Student: What surface does this minibinder cover on its target, the bacterial S23 ribosomal protein?

Target: MDLVTAIYRTTATFPKDELFGITSQVRRAAVSIPSNIAEGQGRLSEKEFRFFLGQARGSLMEVETQLQIAENLGYLQKEHTNKLLETCAEAGRILNGLLTSVSKQAGV

Starting binder: MSEKEKKKRILASYNRLEEIGESGDMKALKAYLDDVLKADFPQWFYNIMKKMHRQFVAQHEENMALEGQ

Tutor: A mostly helical one, with a hydrophobic patch at target Ile22, Ile69 and Leu73 and a more polar stretch around its Glu62. Structures and outcomes here are computed rather than measured, so every statement about binding is a prediction.

Student: How do the binder mutations E18Y and E67F fare?

Tutor: Binder Glu18 sits against target Glu62, and binder Glu67 forms a salt bridge with target Lys47. The variant scores above the start and becomes the reference, the design we build on and compare with. Tyr18 hydrogen-bonds to target Glu62, and Phe67 rests on target Phe51. Reduced repulsion and aromatic packing may both help.

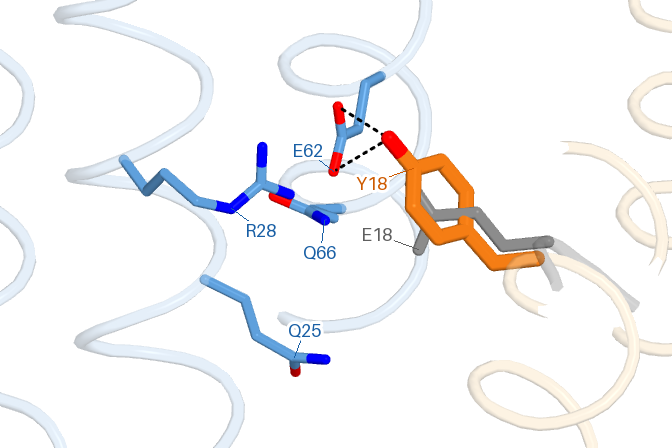
E18Y near target Gln25 and Glu62, with the old side chain gray, the new one orange and target residues blue. The close-ups each come from a single predicted structure, whose polar contacts are dashed; the discussion ignores those that don't recur across predictions.

Student: What about Y14L with F67L?

Tutor: Binder Tyr14 hydrogen-bonds to target Gln66 and touches Ile69, while Phe67 meets target Phe51. This scores far below the reference. No reliable pose emerges, so I can only suspect that leucine replaces one or both rings poorly.

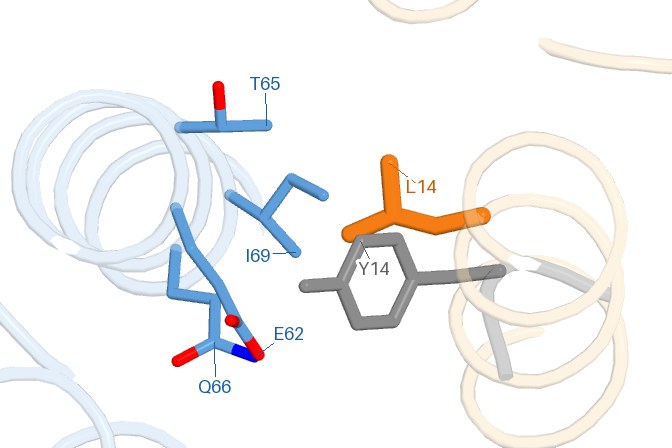
Y14L near target Gln66 and Ile69.

Student: And K7Q, K50L, K51E and F67E?

Tutor: Binder Lys7 contacts target Leu73 and Tyr75, Lys50 has no steady partner, Lys51 grazes target Gln68, and Phe67 covers target Phe51. Predicted binding is far weaker. The binder's placement is uncertain, and no single mutation can be blamed.

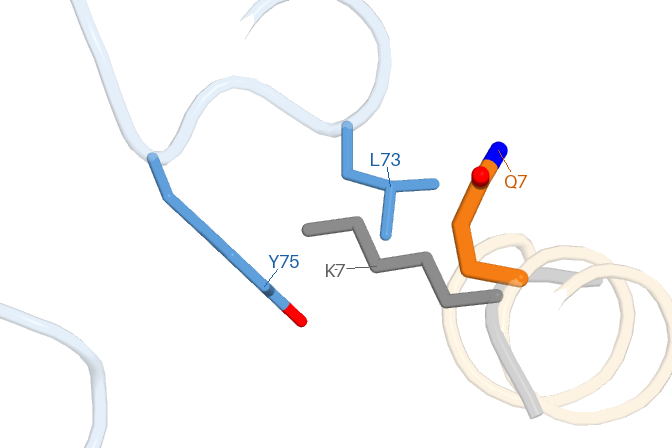
K7Q near target Leu73 and Tyr75, overlaid on the reference pose.

Student: What does L11F do alone?

Tutor: Binder Leu11 nestles against target Ile22 and Leu73. The variant scores far below the reference. The ring also reaches target Glu18 and Ile69, but binder Lys7 and Ile10 lose hold of target Leu73. The extra bulk probably displaces them.

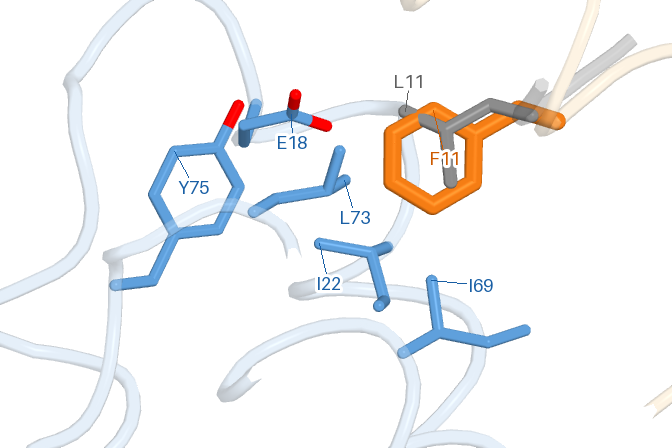
L11F among target Glu18, Ile22, Ile69 and Leu73.

Student: And Y18R?

Tutor: Binder Tyr18 hydrogen-bonds to target Glu62. With arginine, the design is predicted to bind more tightly and becomes the reference. Arg18 forms a salt bridge with that glutamate, suggesting that positive charge suits this acidic spot.

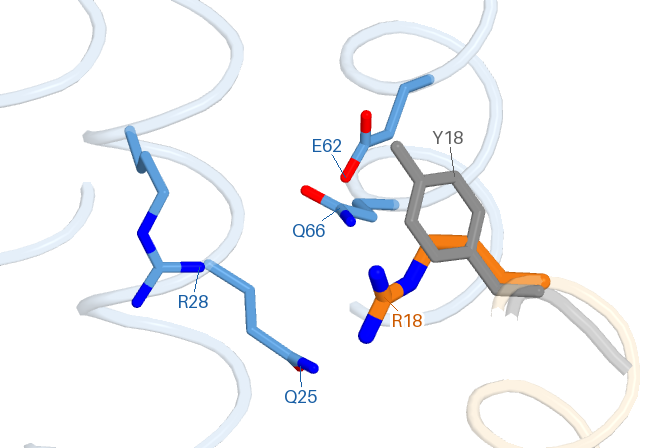
Y18R near target Gln25 and Glu62.

Student: What happens with S13T, N15D, L17F and M52R?

Tutor: Binder Ser13 and Leu17 lack steady target contacts, Asn15 hydrogen-bonds to target Gln25, and Met52 touches target Thr65. This scores above the reference, and all four mutations carry forward. Arg52 lies along target Met61 and Thr65 and forms a salt bridge with target Glu62. Binder Tyr14 shifts its hydrogen bond to that glutamate, while Arg18 trades its salt bridge for a hydrogen bond to target Gln25, which Asp15 only brushes. Arg52 is a plausible contributor, though it isn't isolated here.

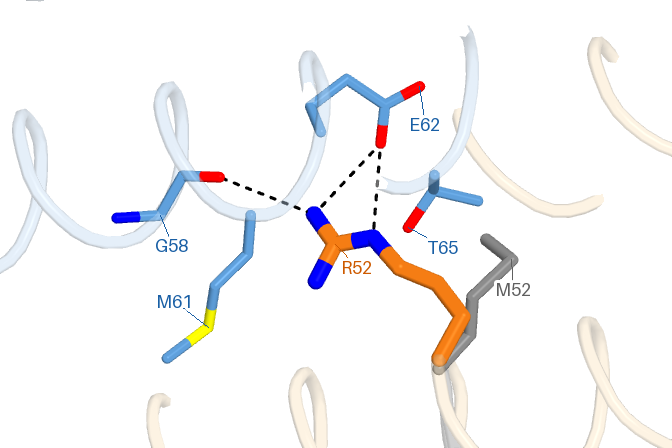
M52R near target Met61, Glu62 and Thr65.

Student: How about I10R, R52L, Q59H and L66Y?

Tutor: Binder Ile10 touches target Leu73, Arg52 pairs with target Glu62, Gln59 hydrogen-bonds to target Gln55, and Leu66 contacts target Lys47, Arg50 and Phe51. The variant scores far below the reference. It has no dependable pose, though losing both packing and a charge pair could be responsible.

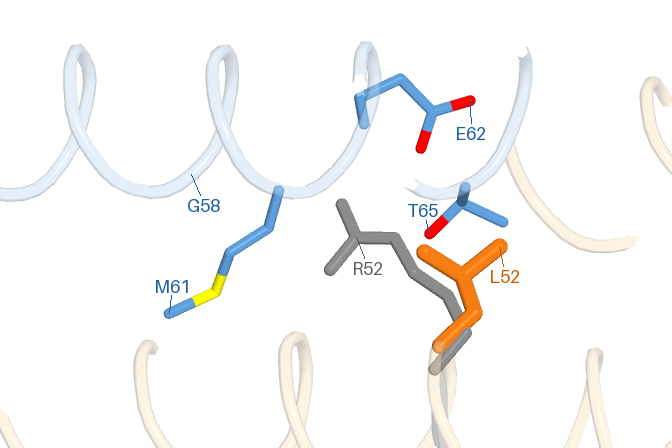
R52L near target Met61, Glu62 and Thr65, overlaid on the reference pose.

Student: And Q59L by itself?

Tutor: It replaces the side chain that hydrogen-bonds to target Gln55. The variant scores about level with the reference, which stays. Leu59 settles against target Gly54, so the hydrogen bond seems dispensable, or is offset by new contacts.

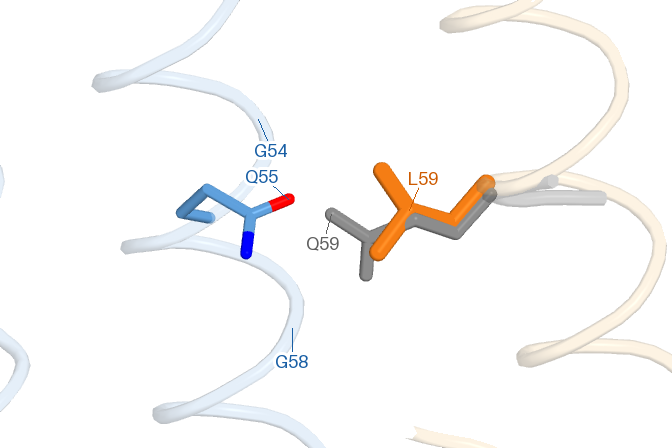
Q59L near target Gly54 and Gln55.

Student: What of K4R, D15N, Q55F and E62Q?

Tutor: Binder Lys4 and Glu62 form salt bridges with target Asp17 and Arg57, respectively. Binder Asp15 grazes target Gln25, and binder Gln55 touches target Met61. The variant is predicted to bind far more weakly. Arg4 keeps its bridge, Asn15 hydrogen-bonds to target Gln25 and Phe55 stays on target Met61, but the bridge to Arg57 disappears. That loss may matter, as may the ring's bulk.

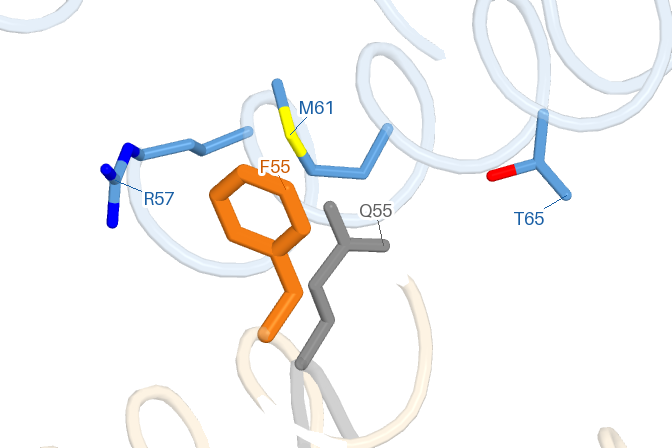
Q55F near target Arg57 and Met61.

Student: And D15L with R52H?

Tutor: Binder Asp15 skims target Gln25, while Arg52 spans target Met61, Glu62 and Thr65. The pair scores below the reference. Leu15 leans on Gln25, and His52 keeps those three neighbours, hydrogen-bonding to Thr65. Mostly neutral histidine makes no salt bridge, a possible cost even though binder Arg18 regains its own.

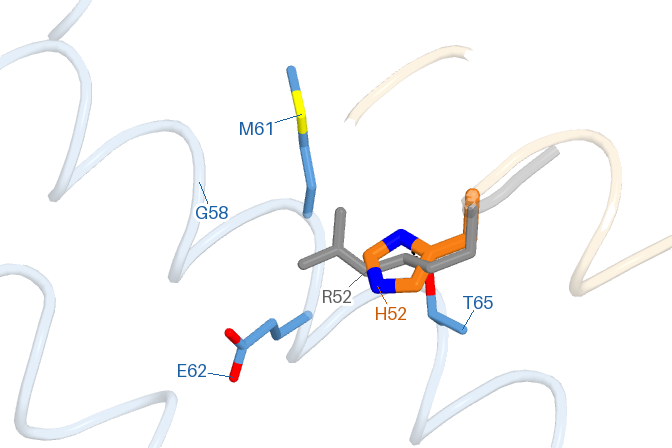
R52H near target Met61, Glu62 and Thr65.

Student: What about R52D alone?

Tutor: It reverses the charge that pairs with target Glu62. Predicted binding is weaker. Asp52 still touches target Met61 and hydrogen-bonds to Thr65, and binder Arg18 takes over the bridge. Apparently neither makes up for Arg52.

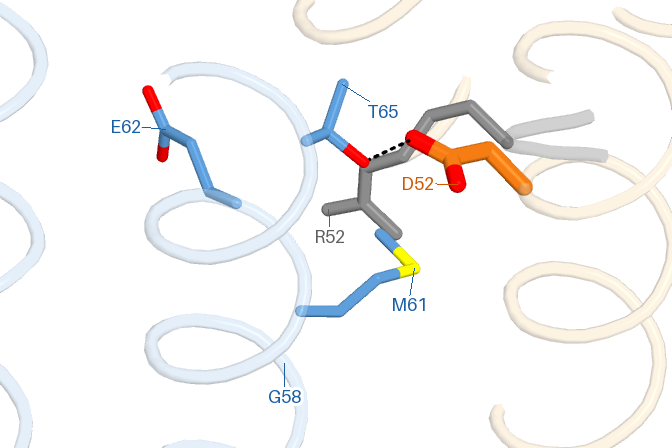
R52D near target Met61, Glu62 and Thr65.

Student: And K7Q, M26L, R52M and F67E?

Tutor: Binder Lys7 touches target Leu73 and Tyr75, Met26 has no steady partner, Arg52 bridges to target Glu62, and Phe67 meets target Phe51. This scores below the reference. Gln7 keeps only target Leu73, Met52 only target Thr65, and Glu67 hardly reaches target Lys47. Any of these losses could contribute.

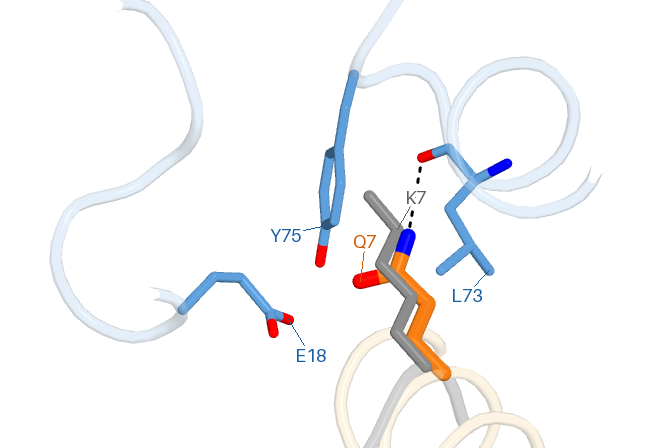
K7Q near target Glu18, Leu73 and Tyr75.

Student: How do K4Q, I10A, L11K and R52P fare?

Tutor: Binder Lys4 and Arg52 pair with target Asp17 and Glu62, while Ile10 and Leu11 cover target Leu73. The variant scores far below the reference. No trustworthy pose shows why, but lysine brings charge to a hydrophobic patch, and proline tends to break helices.

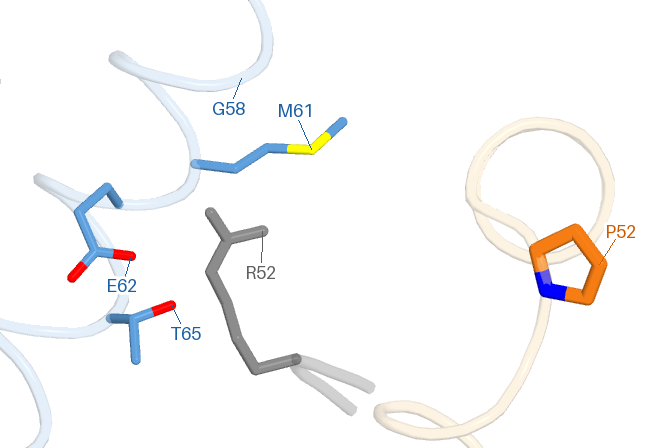
R52P near target Met61, Glu62 and Thr65, overlaid on the reference pose.

Student: And I10Y, Y14N, R52D and Q59N?

Tutor: Binder Ile10 meets target Leu73, and Tyr14 lies across target Glu62, Thr65, Gln66 and Ile69. Binder Arg52 and Gln59 bond to target Glu62 and Gln55. Predicted binding is far weaker. The pose is unresolved, but the drop exceeds that of R52D alone, so the other mutations probably add to the damage.

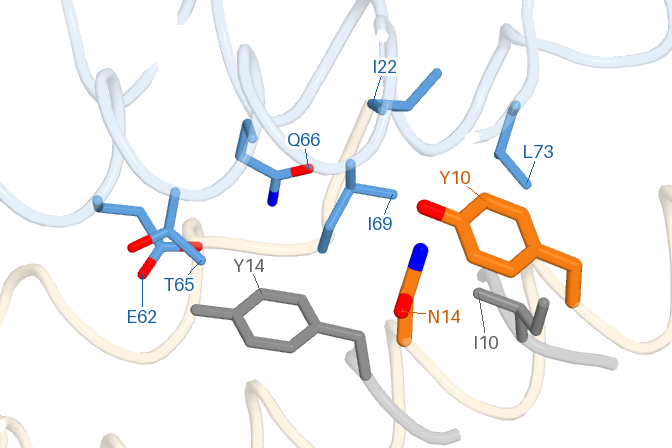
Y14N and I10Y near target Glu62, Ile69 and Leu73, overlaid on the reference pose.

Student: What about R52M with Q59E?

Tutor: Again, the old side chains bond to target Glu62 and Gln55. This scores far below the reference. Met52 and Glu59 merely brush target Thr65 and Gly54, while binder Tyr14 leaves target Glu62 and Arg18 loses its bond to target Gln25. Disturbing this polar network may be the cost.

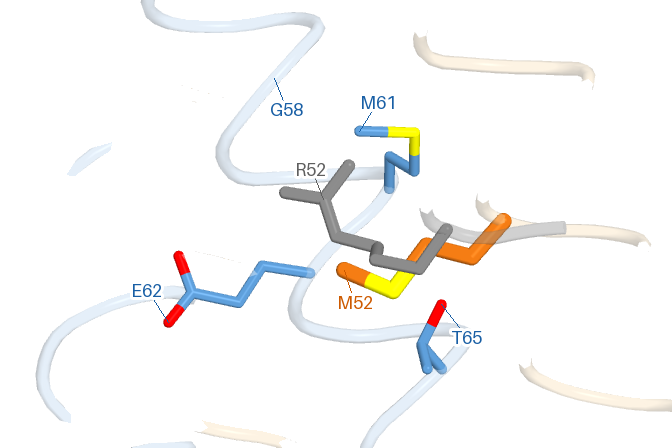
R52M near target Met61, Glu62 and Thr65.

Student: And D15G, R52Y, Q59N and E62K?

Tutor: Binder Asp15 grazes target Gln25, and binder Arg52, Gln59 and Glu62 bond to target Glu62, Gln55 and Arg57, respectively. The variant is predicted to bind more weakly. Gly15 makes no steady contact, Tyr52 retains packing, and Asn59 hydrogen-bonds to target Gly54 and Arg57. Both original salt bridges vanish and Lys62 sits near the positive Arg57, which likely outweighs the gains.

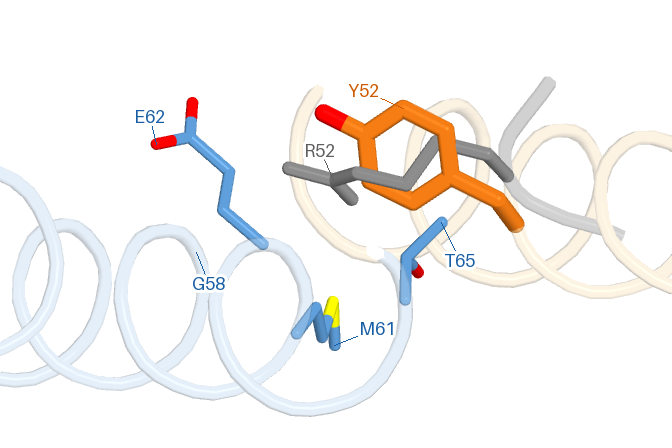
R52Y near target Met61, Glu62 and Thr65.

Student: What does R52N do?

Tutor: Binder Arg52 reaches target Met61, Glu62 and Thr65. Asparagine scores far below the reference. It holds only Thr65, and binder Tyr14 loses target Glu62, suggesting that arginine's reach and charge both matter. The contacts don't clearly explain why aspartate costs less.

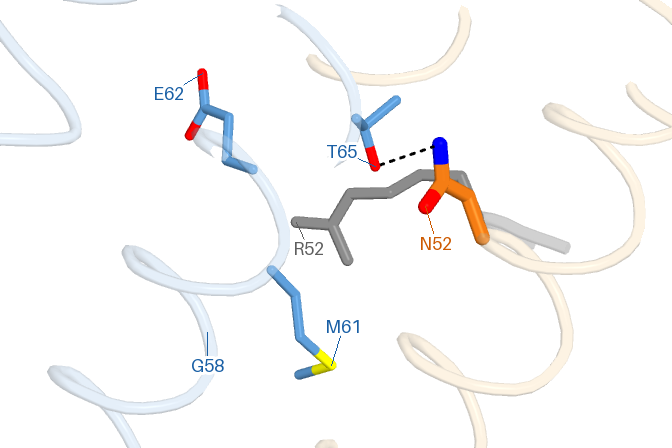
R52N near target Met61, Glu62 and Thr65.

Student: Which design is best overall?

Tutor: The one carrying S13T, N15D, L17F, E18R, M52R and E67F. It is predicted to bind far more tightly than the start, with a confidently modelled interface.

Final binder: MSEKEKKKRILATYDRFREIGESGDMKALKAYLDDVLKADFPQWFYNIMKKRHRQFVAQHEENMALFGQ

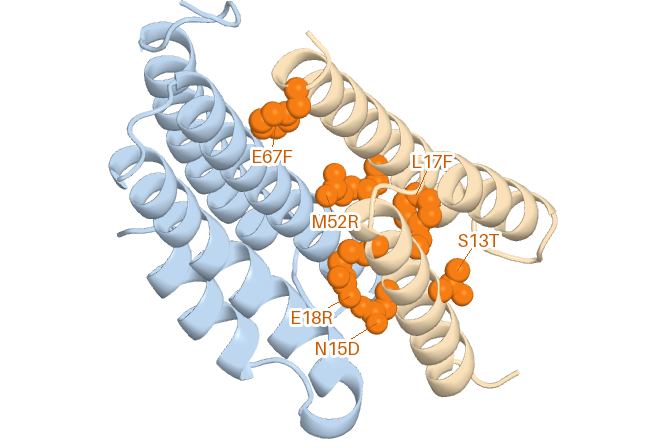
The final complex, with the target pale blue, the binder pale orange and side chains that differ from the start as orange spheres.

Student: So what does this target want from a binder?

Tutor: The predictions favor surrounding target Glu62 with binder Tyr14 and long, positive side chains at 18 and 52, where single mutations support arginine. They favor covering the hydrophobic patch with binder Ile10, Leu11, Trp44 and Ile48, and target Phe51 with binder Leu66 and Phe67. Binder Lys4 and Glu62 supply opposite charges to target Asp17 and Arg57, though their individual worth is untested, and binder position 59 accepts glutamine or leucine. In the binder, the predictions argue against phenylalanine at 11, against replacing Arg52 and, less directly, against acids at 18 or 67 and smaller residues at 14.